Substitutions in a nanobody against a bacterial SnoaL-like protein

The target was a bacterial SnoaL-like domain-containing protein, possibly one domain of a longer chain. The site addressed by the nanobody spanned a helical surface and a neighboring strand.

Target sequence: MTDEQLLGIWNTYQDAWADVPVGERERLLAASVAADVVYTNPLNEGQGLGNLVKHVGGFQVQFPGAHFRTNKLLVQHGQLLAEWTMFNRDGSEFLTAHSYARFNEQGLLVHLAGFWKT

Starting nanobody sequence: QVQLVESGGGSVQAGGSLRLSCAASGVTGYIFGMGWFRQAPGKQREFVAAISLSSGTTYYADSVKGRFTITRDNAKNTMYLQMDSLKPEDTAVYYCNAYEFGPGWEAYDYWGQGTQVTVSS

Structure prediction before any mutation:
Amino acid sequence: MTDEQLLGIWNTYQDAWADVPVGERERLLAASVAADVVYTNPLNEGQGLGNLVKHVGGFQVQFPGAHFRTNKLLVQHGQLLAEWTMFNRDGSEFLTAHSYARFNEQGLLVHLAGFWKT
Amino acid sequence: QVQLVESGGGSVQAGGSLRLSCAASGVTGYIFGMGWFRQAPGKQREFVAAISLSSGTTYYADSVKGRFTITRDNAKNTMYLQMDSLKPEDTAVYYCNAYEFGPGWEAYDYWGQGTQVTVSS
């Protein structure tokens, strides 16, 4: 996969965490994340695309209008490390944090790990 | 280096419509999104609308939701803002913005020169 393709998949995944209709969230996650994904962060952990859809939807219930902006990426051998900022609905910064992700051979995200202080 | 050129600004009466355009050139990295911000005299620049270039997902400030529509034409590398039901409060300089990851894999914001929109009572 090219760097452009990896960036596009990551950007699509980032869009899924925003305040979008549930059907759009499902489509965005299905387009960026593998069915057998494993995910973990300080709020939750689990596996499977269906569970991730629920987790991301639950996030918007807890933080209405929140959205994310990736600041920096490092990519090597189908893995990425991201620095990102979460913004409140009003555009103020809530926190800056980091994620690890790995792509499978089909170019979909198969491992997602978020790291921040709780 | 990304260069952004806005057009379509002008003066209209309240209730009227305008369509802003933003053409991007000089792209060497990957643009995650494009959008519009505005700045009225004596106020800070504020977010108006954005569109993801990967997914087509659109984002709107609450103050313009339902009245403004952002679209893109990938073939022309151009973004549009259709502004309907304009109010005097929409009077501002409108800036096109692009959010790009360049060769250093860091995000940068690029800005146009701005186009004036004036809505009279």
């Amino acid at each position: 996969m090219t760097d452009e393709q990896l960036l596009g998949i990551w950007n699509t995944y980032q869009d899924a965490w925003a305040d979008v209709p549930v059907g759009e969230r499902e489509r965005l996650l299905a387009a960026s994340v593998a069915a057998d994904v494993v995910y973990t962060n300080p709020l939750n952990e689990g596996q499977g695309l269906g569970n991730l859809v629920k987790h991301v939807g639950g996030f918007q219930v807890q933080f209405p209008g929140a959205h994310f902006r990736t600041n920096k990426l490092l990519v090597q051998h189908g893995q990425l490390l991201a620095e990102w900022t979460m913004f409140n609905r009003d555009g103020s910064e809530f926190l800056t944090a980091h994620s690890y992700a790995r792509f499978n051979e089909q170019g979909l995200l198969v491992h997602l790990a978020g790291f921040w202080k709780t | 280096q990304v260069q952004l050129v806005e057009s379509g600004g002008g003066s209209v009466q309240a209730g009227g419509s305008l369509r802003l355009s933003c053409a991007a050139s000089g792209v060497t990295g990957y643009i995650f999104g494009m959008g519009w911000f505005r700045q009225a005299p004596g106020k800070q620049r504020e977010f108006v609308a954005a569109i993801s270039l990967s997914s087509g997902t659109t984002y709107y400030a609450d103050s313009v939701k339902g009245r403004f529509t952002i679209t893109r034409d990938n073939a022309k590398n151009t973004m549009y803002l259709q502004m309907d039901s304009l109010k005097p409060e929409d009077t501002a300089v409108y800036y096109c913005n692009a959010y790009e990851f360049g060769p250093g894999w860091e995000a940068y914001d690029y800005w146009g020169q701005g186009t004036q929109v004036t809505v009279s009572s």

All structures and effects on binding here were computed, so they are plausible estimates rather than measurements. Residues are numbered sequentially along each chain, without an antibody numbering scheme.

At the start, the binder's first recognition loop, CDR1, rested on the target helix from Glu4 to Asn11. CDR2 hydrogen-bonded mainly to target Asn11 and Asp15, while CDR3 followed the target strand from Arg69 to Leu73. Each mutant was compared with the parent sequence, meaning the best design up to that point.

1. Thr57Glu with Tyr99Ala was far inferior to the starting sequence by the score. Binder Thr57 had touched target Asp15 and hydrogen-bonded to Glu24, while binder Tyr99 had lain against target Arg69 and bonded to the Thr70 backbone. The mutant could not be placed reliably, so repulsion between acids and loss of aromatic packing were only possible explanations.

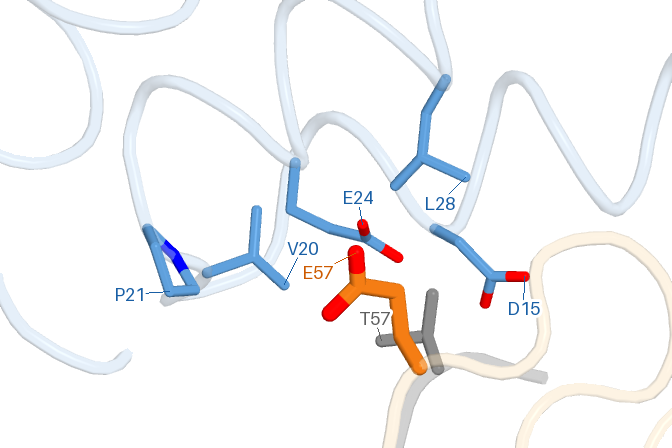
Thr57Glu is overlaid on the earlier pose near target Asp15 and Glu24, with the old side chain gray, the new one orange and target residues blue. Dashes in these pictures mark polar contacts in a single prediction; the text follows the consensus of the predictions, so the two can differ.

2. Ser54Thr, in CDR2, also scored as far inferior. The serine had fitted against target Gly8 and Asn11, hydrogen-bonding to the latter. No dependable pose emerged, but since threonine keeps the hydroxyl, its extra methyl may have crowded the helix.

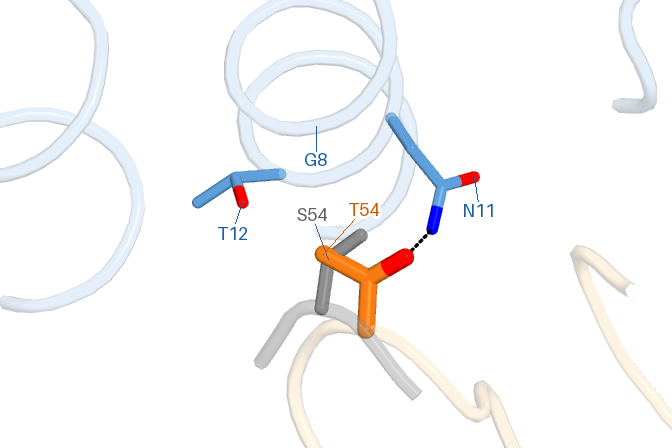
Ser54Thr is shown with target Gly8, Asn11 and Thr12.

3. Pairing Thr57Ile with Tyr99Glu gave a far inferior score. These substitutions removed the hydroxyl that bonded to target Glu24 and the ring that covered target Arg69. The mutant's placement was too uncertain to reveal new contacts, and neither substitution could be blamed alone.

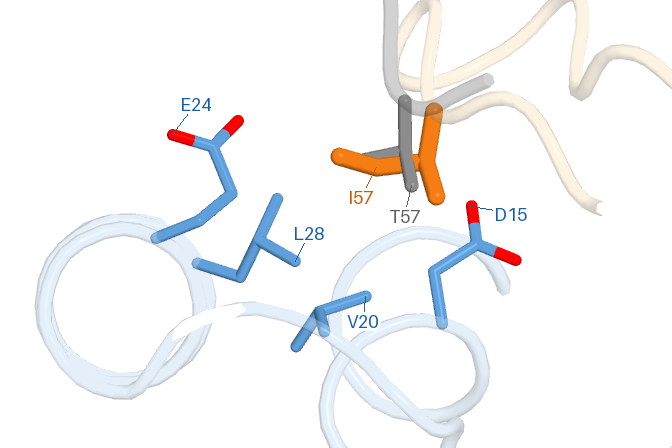
Thr57Ile appears among target Asp15, Val20, Glu24 and Leu28.

4. Thr57Val with Pro103Tyr was superior by the score and became the parent sequence. Binder Val57 gave up the hydrogen bond to target Glu24, kept touching Asp15 and reached the nonpolar Val20 and Leu28. Binder position 103, in CDR3, made no consistent contact before or after. Hydrophobic packing by valine was a plausible explanation, although replacing proline could also have altered the loop.

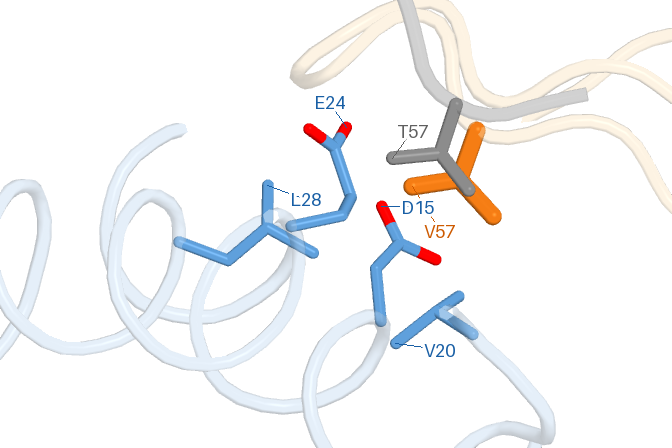
Thr57Val is drawn with target Asp15, Val20, Glu24 and Leu28.

5. Gly33Arg, in CDR1, earned a superior score and was carried into the parent sequence. Where glycine had made no lasting contact, arginine formed a salt bridge with target Asp15 and a hydrogen bond to the Phe68 backbone. Its long, positive side chain probably helped by engaging helix and strand together.

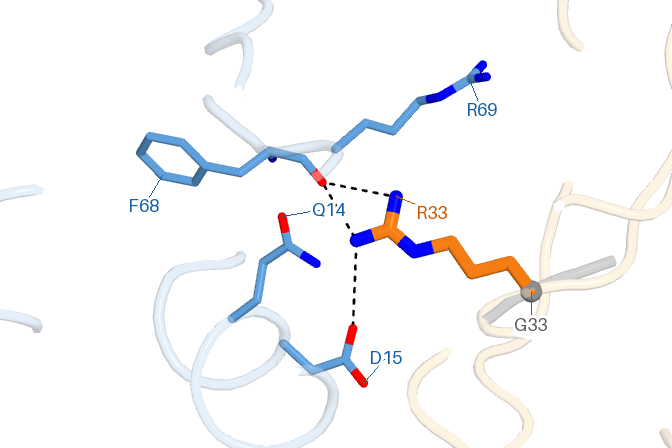
Gly33Arg is shown beside target Gln14, Asp15, Phe68 and Arg69.

6. The CDR2 mutant carrying Ser55Arg and Tyr59Phe was far inferior by the score. Both original hydroxyls had hydrogen-bonded to target Asp15. Binder Arg55 now leaned on target Thr12 and Leu28, and binder Phe59 on target Asp15 and Ala18, but neither kept the bond. Packing apparently could not replace those polar partners.

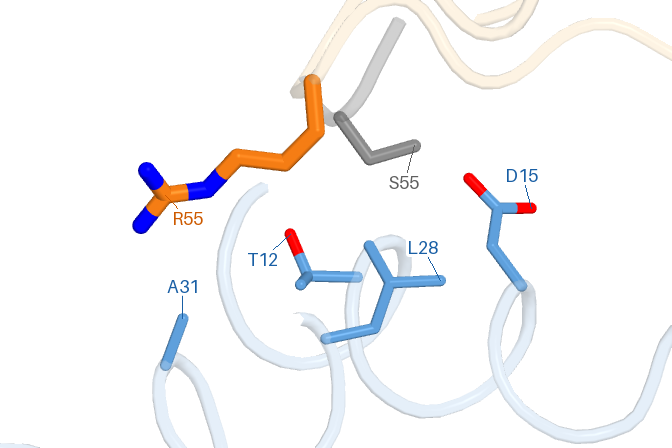
Ser55Arg appears with target Thr12, Asp15 and Leu28.

7. Arg33Gln scored as inferior to the parent sequence. Glutamine only grazed target Arg69, losing both the Asp15 salt bridge and the Phe68 backbone bond. This suggested that the position needed arginine's charge or reach, beyond simple polarity.

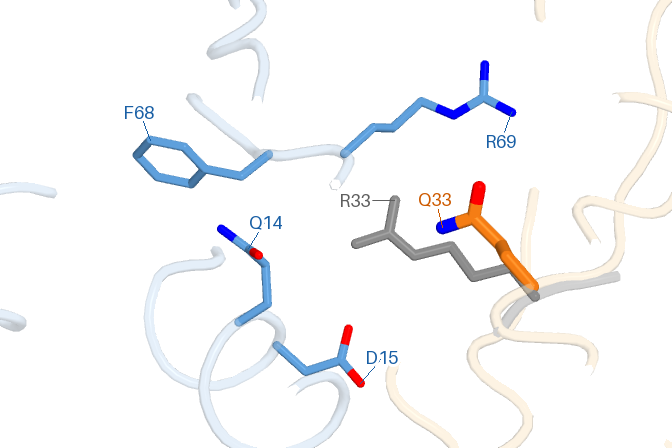
Arg33Gln is drawn near target Asp15, Phe68 and Arg69.

8. Phe32Ile left the score about unchanged and was not kept. In CDR1, phenylalanine had contacted target Leu7, Trp10 and Asn11. Isoleucine retained Leu7 and Asn11 but lost Trp10 and the bond from its own backbone to Asn11, so a smaller hydrophobic group seemed sufficient.

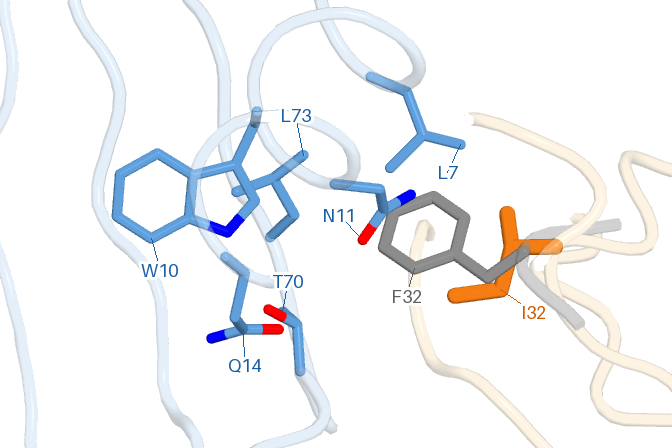
Phe32Ile is shown among target Leu7, Trp10 and Asn11.

9. With Tyr59Trp, the score was far inferior. Tyrosine had hydrogen-bonded to target Asp15 while resting on Ala18 and His67, whereas tryptophan kept only His67. The larger ring probably could not supply a donor where the hydroxyl had been.

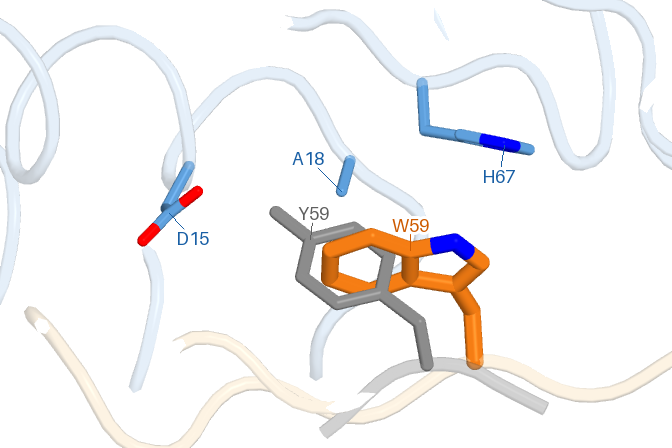
Tyr59Trp appears beside target Asp15, Ala18 and His67.

10. Ser52Asn with Leu53Ile, both in CDR2, proved far inferior by the score. Asparagine still hydrogen-bonded to target Asn11 and Asp15, and binder position 53 only brushed Asn11 in either form, so the direct contacts explained little. Nearby, binder Arg33 lost its bond to target Phe68 and binder Ser54 its bond to target Thr12, perhaps reflecting a shifted fit.

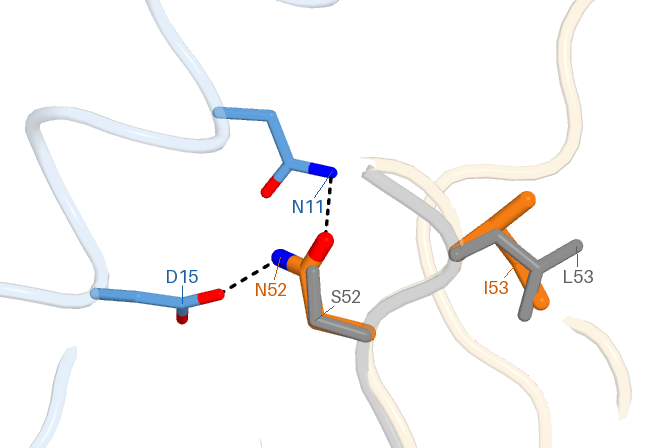
Ser52Asn and Leu53Ile are drawn with target Asn11 and Asp15.

11. Tyr99Arg with Asp109Asn, in CDR3, received an inferior score. Binder Arg99 preserved the bond to the target Thr70 backbone but brought a positive charge beside target Arg69. Meanwhile, binder Asn109 lost the salt bridge that aspartate had made with that same arginine. Either change could have worsened the local charge balance.

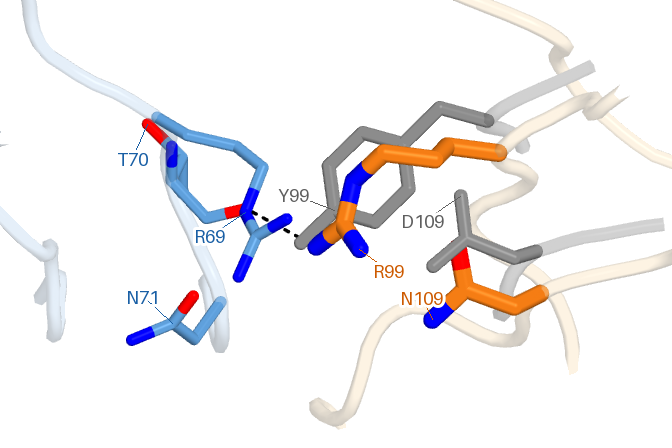
Tyr99Arg and Asp109Asn are shown along target Arg69, Thr70 and Asn71.

12. Tyr30Gly was inferior by the score. The CDR1 tyrosine had covered target Glu4, Leu7 and Gly8, while glycine scarcely reached Glu4. Lost packing, possibly with a more flexible loop, was the likely cost.

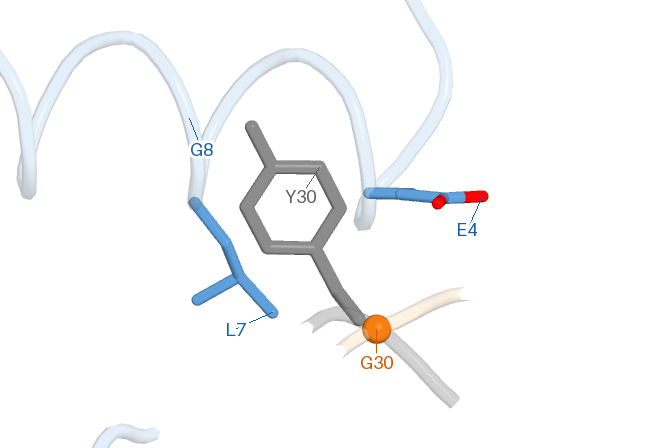
Tyr30Gly appears near target Glu4, Leu7 and Gly8.

13. Combining Phe101Trp and Asp109Ile in CDR3 produced a far inferior score. Phenylalanine had lain along target Thr70 to Leu73; tryptophan lost Asn71 from that stretch and picked up Leu7. Isoleucine gave up the salt bridge to target Arg69, and binder Arg33 also lost its bridge to target Asp15. The effects of added bulk and lost charge could not be separated.

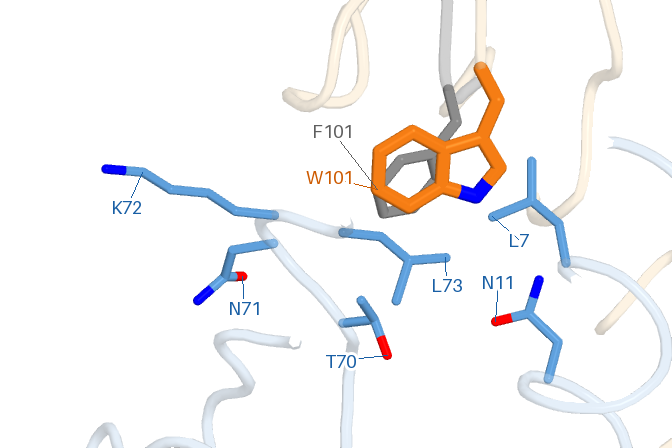
Phe101Trp is drawn with target Leu7 and Thr70 through Leu73.

14. Phe32Tyr with Ala107Gly scored about level with the parent sequence, which was retained. Binder Tyr32 left target Leu7 and Trp10, stayed against Asn11 and gained a hydrogen bond to Asp15, perhaps an even trade. In CDR3, Gly107 kept the backbone-to-backbone bond with target Asn71, which requires no side chain.

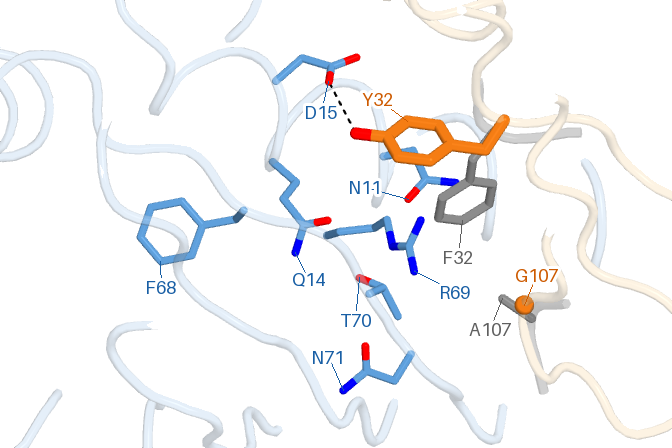
Phe32Tyr and Ala107Gly are shown with target Asn11, Asp15 and Asn71.

15. By the score, Tyr59Ser was inferior. Serine held none of tyrosine's contacts with target Asp15, Ala18 and His67. A hydroxyl alone seemed inadequate without the ring to carry it across to the target.

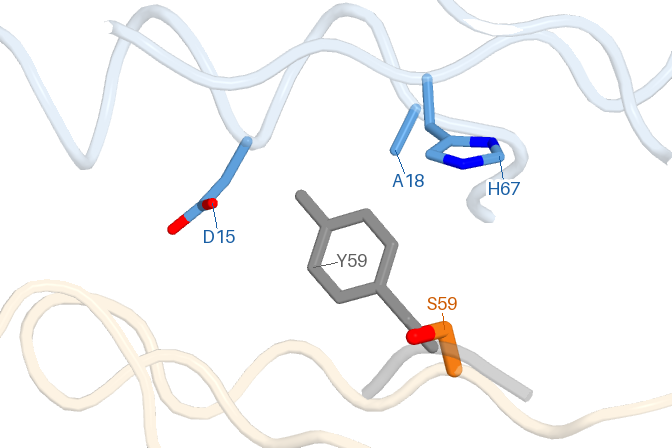
Tyr59Ser appears with target Asp15, Ala18 and His67.

16. Ala107Thr came out far inferior by the score. Threonine touched target Asn71 and hydrogen-bonded to its backbone, but alanine's backbone-to-backbone bond was gone, as was the contact between binder Phe101 and target Asn71. The branched side chain may have disturbed the close approach of the two main chains.

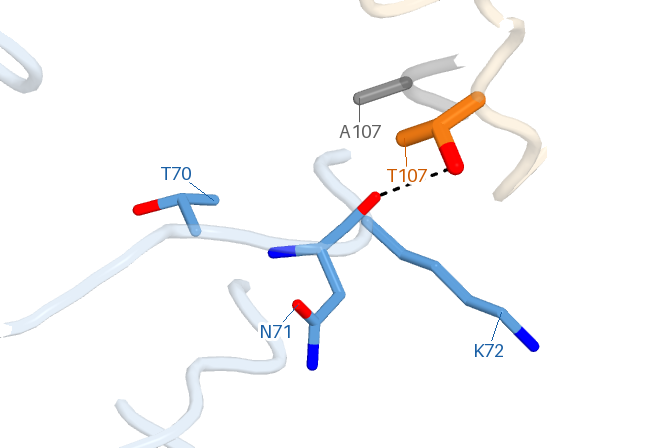
Ala107Thr is drawn beside target Thr70, Asn71 and Lys72.

17. Glu106Lys made little difference to the score and was not adopted. The CDR3 glutamate had rested against target Lys72 in a salt bridge, whereas lysine only skimmed Asn71 and Lys72. Tolerance of a charge reversal suggested that this bridge added little to predicted binding.

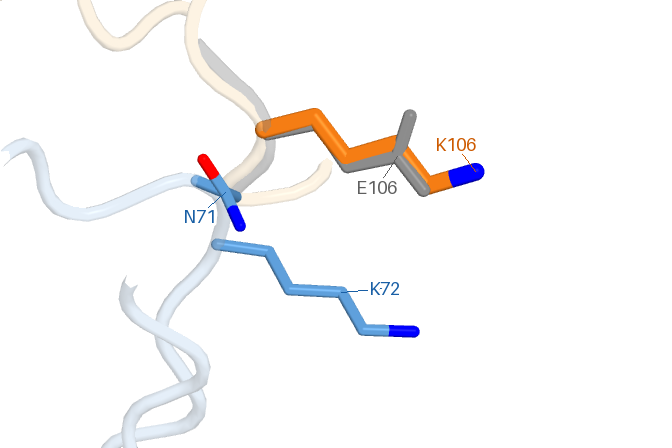
Glu106Lys is shown near target Asn71 and Lys72.

The best design overall was mutant 5, carrying Gly33Arg, Thr57Val and Pro103Tyr. It was far superior to the start by the score, and its interface was predicted with confidence.

Final nanobody sequence: QVQLVESGGGSVQAGGSLRLSCAASGVTGYIFRMGWFRQAPGKQREFVAAISLSSGVTYYADSVKGRFTITRDNAKNTMYLQMDSLKPEDTAVYYCNAYEFGYGWEAYDYWGQGTQVTVSS

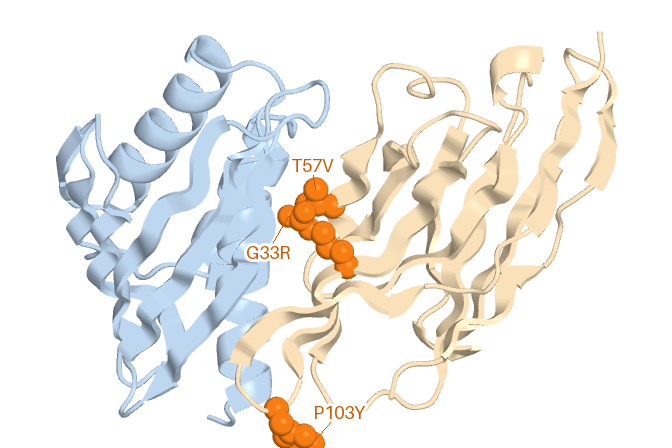
The final complex is shown with the target pale blue, the binder pale orange and side chains that differ from the start as orange spheres.

On the helical side, the predictions favored a binder that surrounded target Asn11 and Asp15 with well-placed hydrogen-bond donors: arginine at binder position 33, small serines at 52, 54 and 55, and tyrosine at 59. Single substitutions supported this at 33, 54 and 59, while the evidence at 52 and 55 came from pairs. Packing from binder Tyr30 was also favored, as was valine at 57 when accompanied by Tyr103.

Along the strand, the predictions favored a small residue at binder position 107 that preserved backbone pairing with target Asn71. Paired substitutions suggested keeping binder Tyr99 and Phe101 against the strand, and the acidic Asp109 opposite target Arg69. Binder Trp105 also paired with the target backbone, at Leu73, but was never varied, while binder positions 32 and 106 tolerated the replacements tried. The changes to avoid, by these predictions, were extra bulk at binder positions 54 and 107, removal of partners for target Asp15, and probably a more positive surface facing target Arg69.